# A minibinder against a poxvirus superoxide dismutase-like protein

Target, a superoxide dismutase-like protein from Poxviridae: MNLPYRYYEFNTVKYRAVCSLNGKNVKGVINIEQLQNNVVVIFGAIIGLPQGCHNLIVHELGDENNIIKTLINNYSVYYNLGKIYSNRYSIAYIYIINGEISLIGDKSVIGRSLLVYDSIENISNDTAFGIIGIC

Starting binder, 83 residues: SKLEEKIKKVEKLEDELKEELKGEEGKIIFILVSDEELEVSISKISKDKKLKFNEDKLKKADEVSLAALKDGKVIGEAAAKIN

Predicted starting complex, target first:
């Protein structure tokens, strides 16, 4: 049985990470693959977000207990991955090619977190969080 | 038998999506949804090659979703309940 991810077979994938996002009514799986040329491919899906635009960021902290609280008052964005769009079925498909973040070295995002949020007014209802880990 | 029925549904959905795409280039994101899990994979759009998927995950899945993306934009999508 072939594995569902294709990049290691057809692109020389050097490093891999994954993030399972969880929120109140939100779940997602985001794969992060760093290629030989150091380009990072971020792909996955998030289900349960209301239709519309949402923000996807890498948060400086990996501390689950305080990450949502600090978003509004003491925001620590490590990297802004941009806006994502949830469709009428509440599915957001993710495919981002990025040349600035890394899975290795002092700037590694391993152990940091991904955060999805809508806006300040709805931060507690429409957020999802997960730690970026190996495998 | 039940797995075979799910495979046929996925293949039908894939064929219908690819027919709508009319040879567009890009990526397909494939999603299997169950009560507790979300399985995501990605591949190049190909008229000749079938999507490859994890059969053990398909057995557990209640829903399948496919999206074709070009330059970060959805250019086609399809979904079906498979249980």
């Amino acid at each position: 049985m072939n594995l569902p991810y294709r990049y290691y077979e057809f692109n020389t994938v050097k490093y891999r990470a994954v993030c399972s996002l969880n929120g109140k009514n939100v779940k997602g799986v985001i794969n992060i693959e760093q290629l030989q040329n150091n380009v990072v491919v971020i792909f996955g899906a998030i289900i349960g977000l209301p239709q519309g635009c949402h923000n996807l960021i890498v948060h400086e902290l990996g501390d689950e207990n305080n990450i949502i609280k600090t978003l509004i008052n003491n925001y620590s964005v490590y990297y802004n991955l941009g806006k994502i769009y949830s469709n009428r079925y509440s599915i957001a498909y993710i495919y981002i090619i990025n040349g600035e973040i890394s899975l290795i070295g002092d700037k590694s995002v391993i152990g940091r977190s991904l955060l999805v949020y809508d806006s300040i007014e709805n931060i507690s209802n429409d957020t999802a969080f997960g730690i970026i880990g190996i495998c | 038998s039940k797995l075979e029925e799910k495979i046929k549904k996925v293949e039908k959905l894939e064929d219908e999506l690819k027919e709508e795409l009319k040879g567009e280039e890009g990526k397909i994101i494939f999603i299997l949804v169950s009560d507790e899990e979300l399985e995501v994979s990605i591949s190049k759009i190909s008229k000749d090659k079938k999507l490859k998927f994890n059969e053990d995950k398909l057995k557990k899945a209640d829903e399948v979703s496919l999206a074709a993306l070009k330059d970060g934009k959805v250019i086609g999508e399809a979904a079906a309940k498979i249980n």

The site lies across the target's β-strands. Binder I31, L38 and V40 cover a patch formed by target G28, V29, G44, A45 and I47, while neighbouring side chains meet target F43, Y93 and Y95. All structures and effects described here come from computational prediction, and nothing has been measured. Swaps always refer to the binder, and each step starts from the running best.

## The second strand and its surroundings

The first step combines E39→K, S41→M and N54→Y, at positions with no lasting target contact. For predicted binding, the combination is very harmful. The binder can no longer be placed reliably, which the original contacts do not explain.

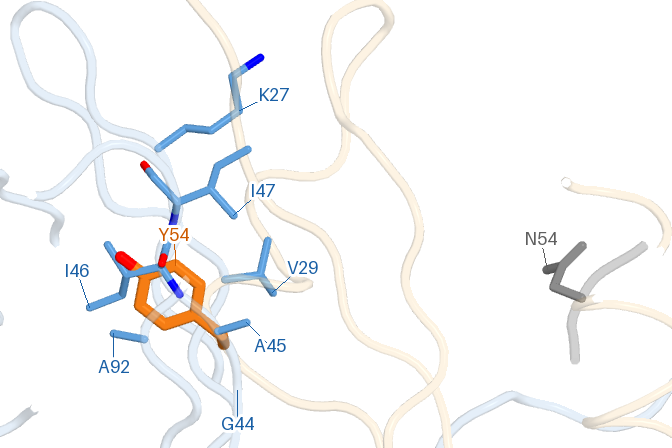
N54→Y overlaid on the earlier pose near target V29, A45 and I47, with the old side chain gray, the new orange and target residues blue. These views use one predicted model apiece and draw its polar contacts as dashes; the discussion ignores those that don't recur across predictions.

D56→T alters a second-helix residue that does not engage the target. On this prediction, binding would be stronger, and the variant becomes the running best. T56 makes no steady contact either, so any benefit is presumably indirect.

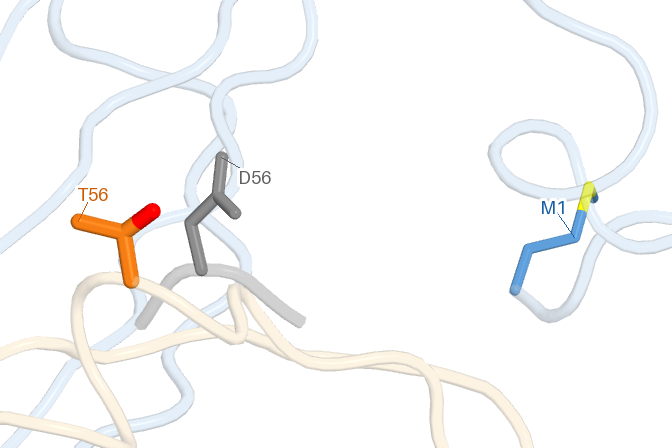
D56→T, with target M1.

K44→F replaces a lysine that grazes target E9. Modelled engagement falls far below the running best. F44 finds no stable partner, although binder L69 now meets target Y95. Losing an attraction to the glutamate may contribute, but so faint a contact hardly explains the drop.

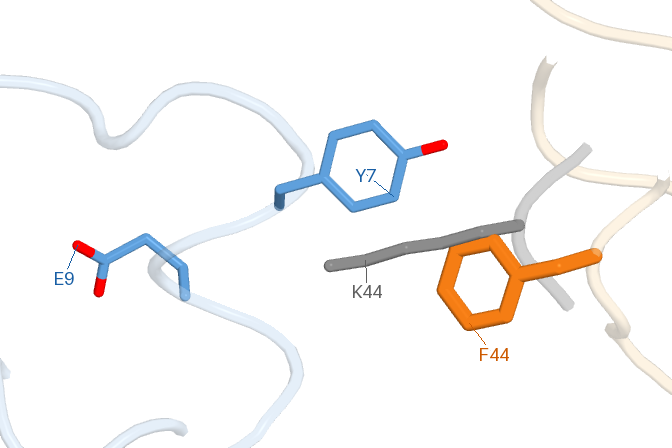
K44→F, with target Y7 and E9.

I29→M and V40→A change first- and second-strand residues resting on target Y93 and G44, respectively. The pair is detrimental to predicted binding. The binder shifts: M29 lies against target F43 and Y95, A40 only brushes target V29, and binder K27 and I42 leave target Y95. New contacts, including a salt bridge from binder K44 to target E33, apparently fail to compensate.

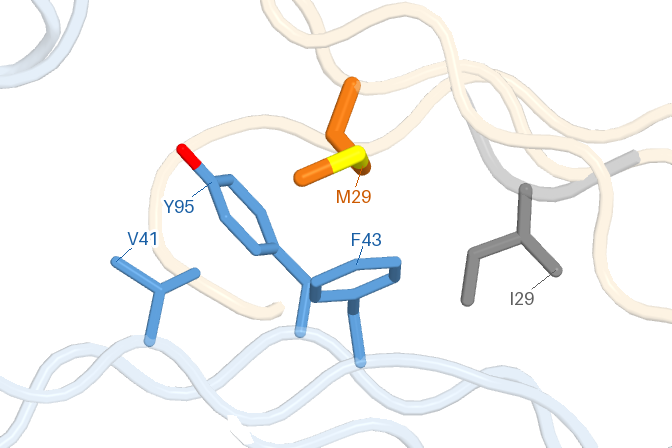
I29→M, with the old binder overlaid on the new pose beside target V41, F43 and Y95.

## Around target N87 and Y93

L66→E, A67→I and E77→K come together. L66 skims target Y93, A67 sits against that ring, and E77 hydrogen-bonds to target N87. Binding is expected to be much weaker. No dependable pose emerges; crowding at the ring and loss of a hydrogen-bond acceptor are both plausible causes.

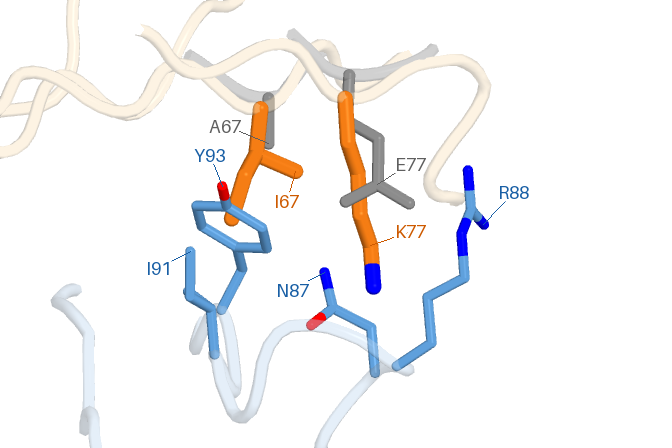
E77→K and A67→I overlaid on the earlier pose, with target N87, R88, I91 and Y93.

A67→R changes only the alanine lying against target Y93. Computed engagement is sharply reduced, again without a reliable pose. Both larger residues tried here accompany this result, suggesting room for little more than a methyl group, though only arginine is tested alone.

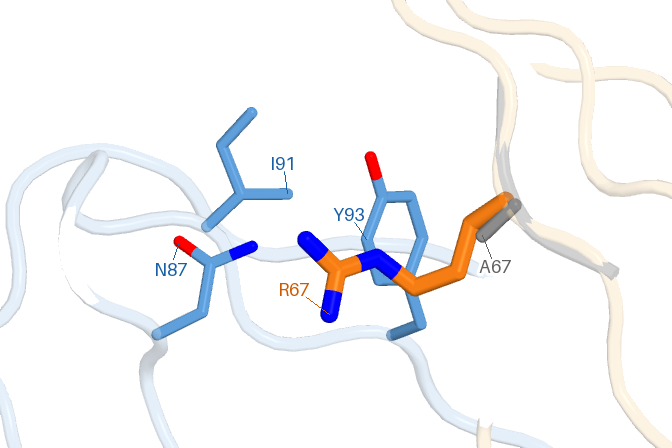
A67→R overlaid on the earlier pose, with target N87, I91 and Y93.

E77→S shortens the side chain bonded to target N87. For predicted binding, this is very damaging. S77 merely grazes target Y93, while binder S65 gains a hydrogen bond to that tyrosine. Serine is probably too short to reach target N87, and the new bond seems a poor substitute.

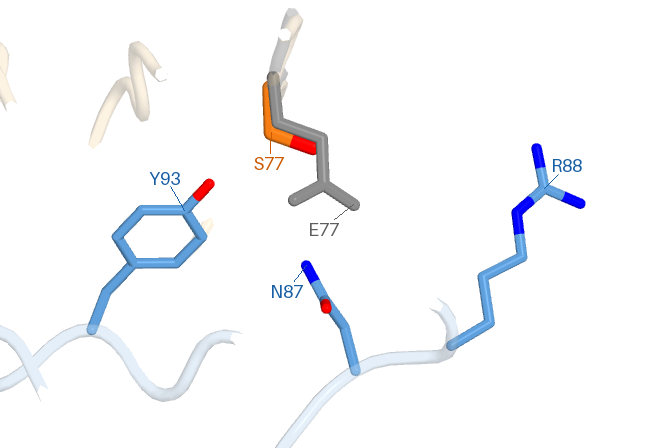
E77→S, with target N87, R88 and Y93.

## Around target Y95 and F43

The next step joins K27→E, E63→D and S65→A. Binder K27 rests on target Y95, E63 has no steady partner, and S65 lightly touches target I91 and Y93. On this prediction, binding would be stronger, and all three swaps are carried forward. E27 lies against target P4 and Y5 and hydrogen-bonds to the latter's backbone. Binder K44 also meets target Y5, while binder I31 leaves target Y93.

A carboxylate can accept a backbone hydrogen bond, as lysine's side chain cannot. With contacts at 63 and 65 unchanged, this is a plausible explanation, but no variant isolates it.

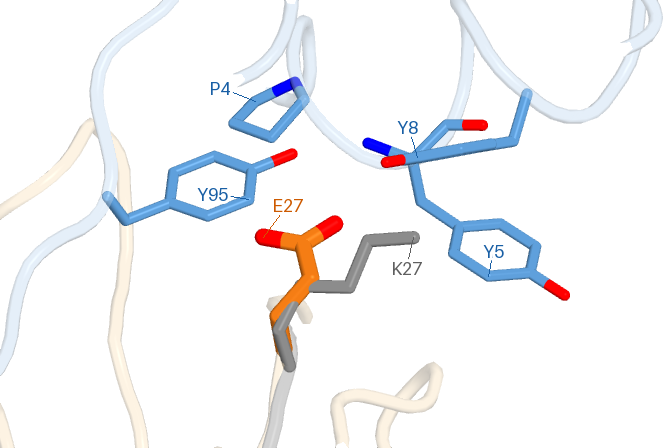
K27→E, with target P4, Y5, Y8 and Y95.

E25→K and I42→L alter a loop residue brushing target N2 and a strand residue against target F43 and Y95. Modelled engagement improves, giving a new running best. K25 has no lasting contact, whereas L42 keeps both rings and adds target Y8. Leucine branches farther from the backbone and may fit this aromatic cluster better.

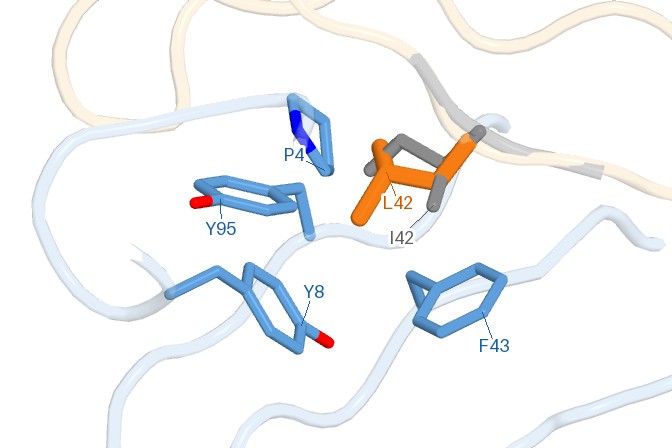
I42→L, with target P4, Y8, F43 and Y95.

V40→L enlarges a residue now seated on target V29 and G44. The swap harms predicted binding. L40 contacts target F43, G44 and A45, but binder I31 loses target I91 and binder L38 loses target G28. Glycine allows a close approach, so extra bulk may prop the surfaces apart.

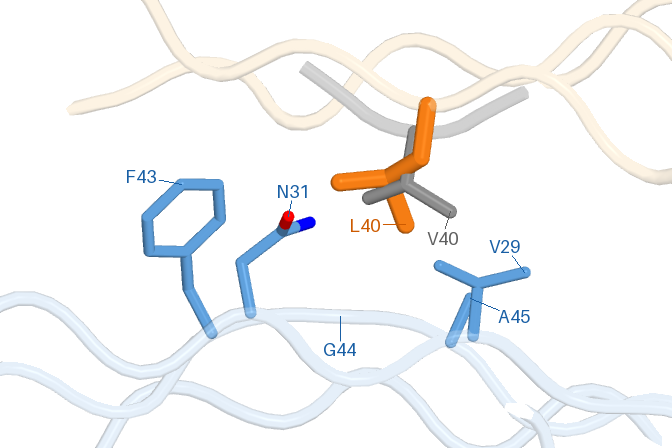
V40→L, with target V29, F43, G44 and A45.

K25→E restores glutamate where lysine has no steady partner. Binding is expected to be about the same, and K25 stays. E25 again brushes target N2, and the flat result suggests that L42 supplied the earlier gain.

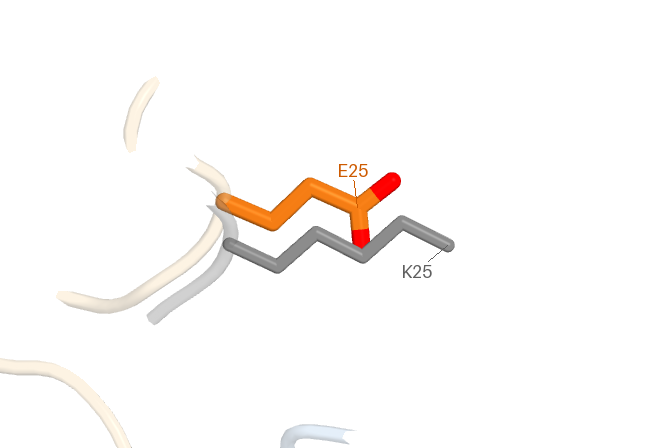
K25→E, with no target residue near enough to draw.

L42→I accompanies S46→K and K60→E. Of the old residues, only L42 engages the target, at Y8, F43 and Y95. Computed engagement is reduced. I42 loses target Y8, and K46 and E60 make no steady contact, although binder E36 gains a backbone hydrogen bond to target K27. This fits a preference for leucine, though the other swaps may contribute.

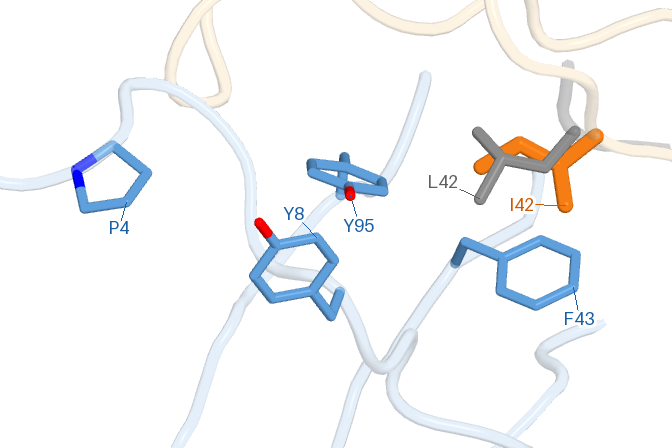
L42→I, with target P4, Y8, F43 and Y95.

I29→K, V40→L and L42→W are then combined. I29 contacts target Y93, V40 covers target V29 and G44, and L42 occupies the aromatic cluster. For predicted binding, the set is very harmful. The pose moves, K29 meets target F43 and Y95, L40 keeps valine's partners, and W42 lacks target Y95. Binder E27 gains hydrogen bonds to the target backbone, but binder I31 loses target A45 and I91. Added bulk and charge probably disturb this nonpolar face.

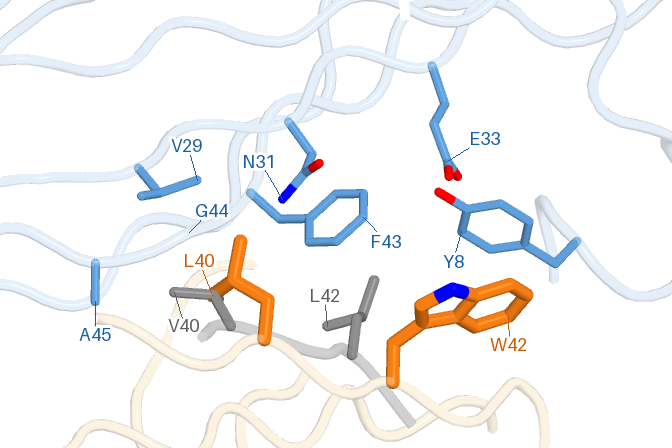
V40→L and L42→W, with target Y8, V29, F43 and G44.

L42→Y alone replaces the leucine among target Y8, F43 and Y95. On this prediction, binding would be much weaker. Like tryptophan, tyrosine keeps target Y8 and F43 but loses Y95, suggesting that a large, rigid ring cannot nestle among all three.

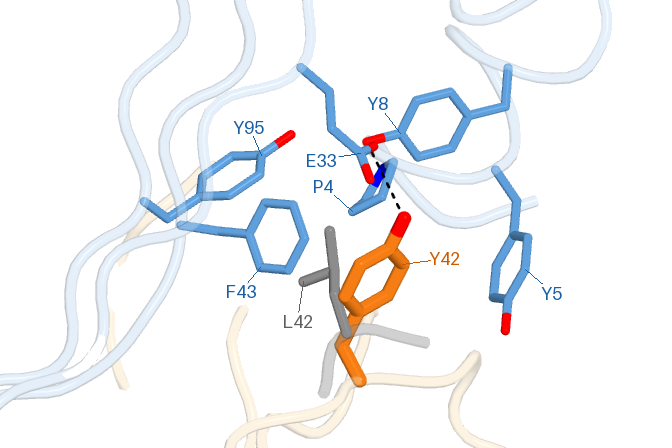
L42→Y, with target Y8, F43 and Y95.

## The rim by the target's N-terminal loop

E39→I and K44→F replace a glutamate without steady contact and a lysine that now only skims target Y5. Modelled engagement is comparable to the running best, which is retained. I39 finds no partner, while F44 rests on target Y5 and Y8 without evident benefit.

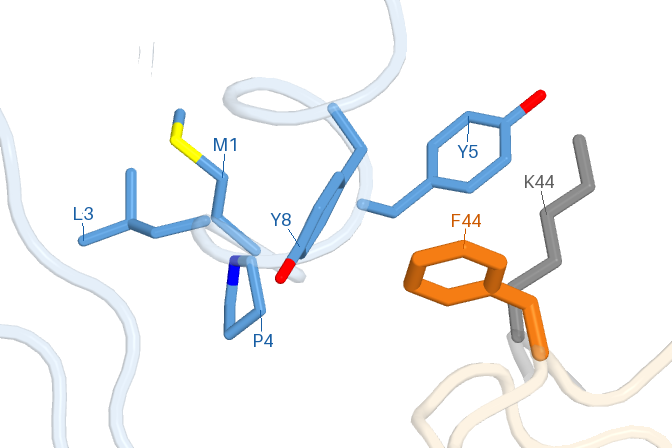
K44→F, with target P4, Y5 and Y8.

K25→E and K57→L change loop and helix lysines, neither in lasting contact with the target. The pair is essentially inconsequential for predicted binding and is not kept. Binder V40 adds target A45, but neither new residue engages, which probably explains the tolerance.

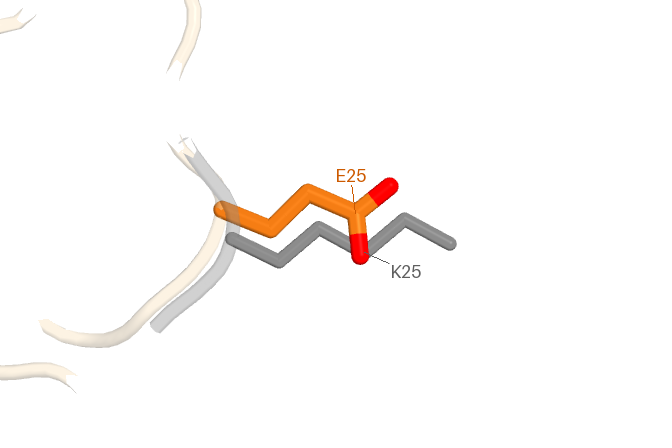
K25→E, with no target residue within drawing range.

K44→F is tried alone, again replacing the light contact with target Y5. Binding is expected to be little different, so K44 remains. F44 lies against target P4, Y5 and Y8. The same swap was strongly unfavorable in an earlier design, where it had no steady partner, so these loop contacts may offset a cost of replacing lysine.

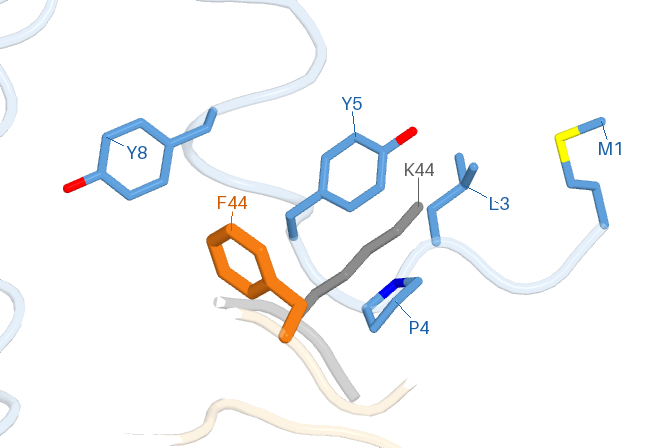
K44→F, with target M1, L3, P4, Y5 and Y8.

## The interface as a whole

The best design carries E25→K, K27→E, I42→L, D56→T, E63→D and S65→A. It is predicted to bind far better than the start, with a confidently modelled interface.

Final binder: SKLEEKIKKVEKLEDELKEELKGEKGEIIFILVSDEELEVSLSKISKDKKLKFNETKLKKADDVALAALKDGKVIGEAAAKIN

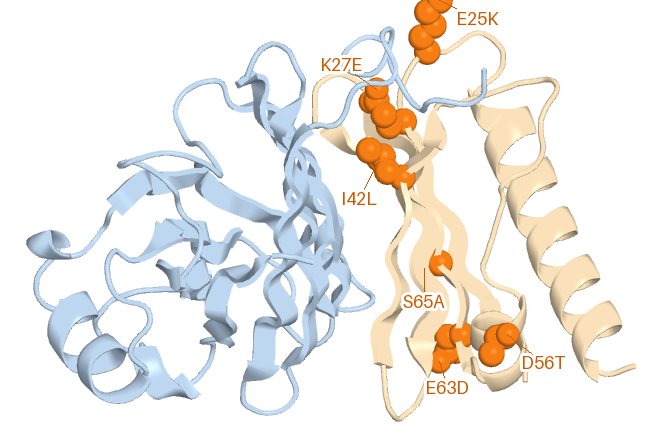
The final complex, with the target pale blue, the binder pale orange and side chains that differ from the start as orange spheres.

The predictions favor a closely fitted aliphatic face. On the binder's first strand, I29 meets target Y93, I31 meets target A45 and I91, and V33 meets target I47. On the second, L38 covers target K27, G28 and V29. Size appears to matter: valine suits position 40 over target V29 and G44, leucine suits 42 among target Y8, F43 and Y95, and alanine suits 67 against target Y93.

The predictions also favor glutamate at 77, long enough to hydrogen-bond to target N87, and, less certainly, at 27 beside target Y5 and Y95. Position 25 accepts either charge. They disfavor extra bulk at 40 or 67, aromatic rings at 42 and a short side chain at 77. Replacing I29 also looks risky, although it is tested only in combination.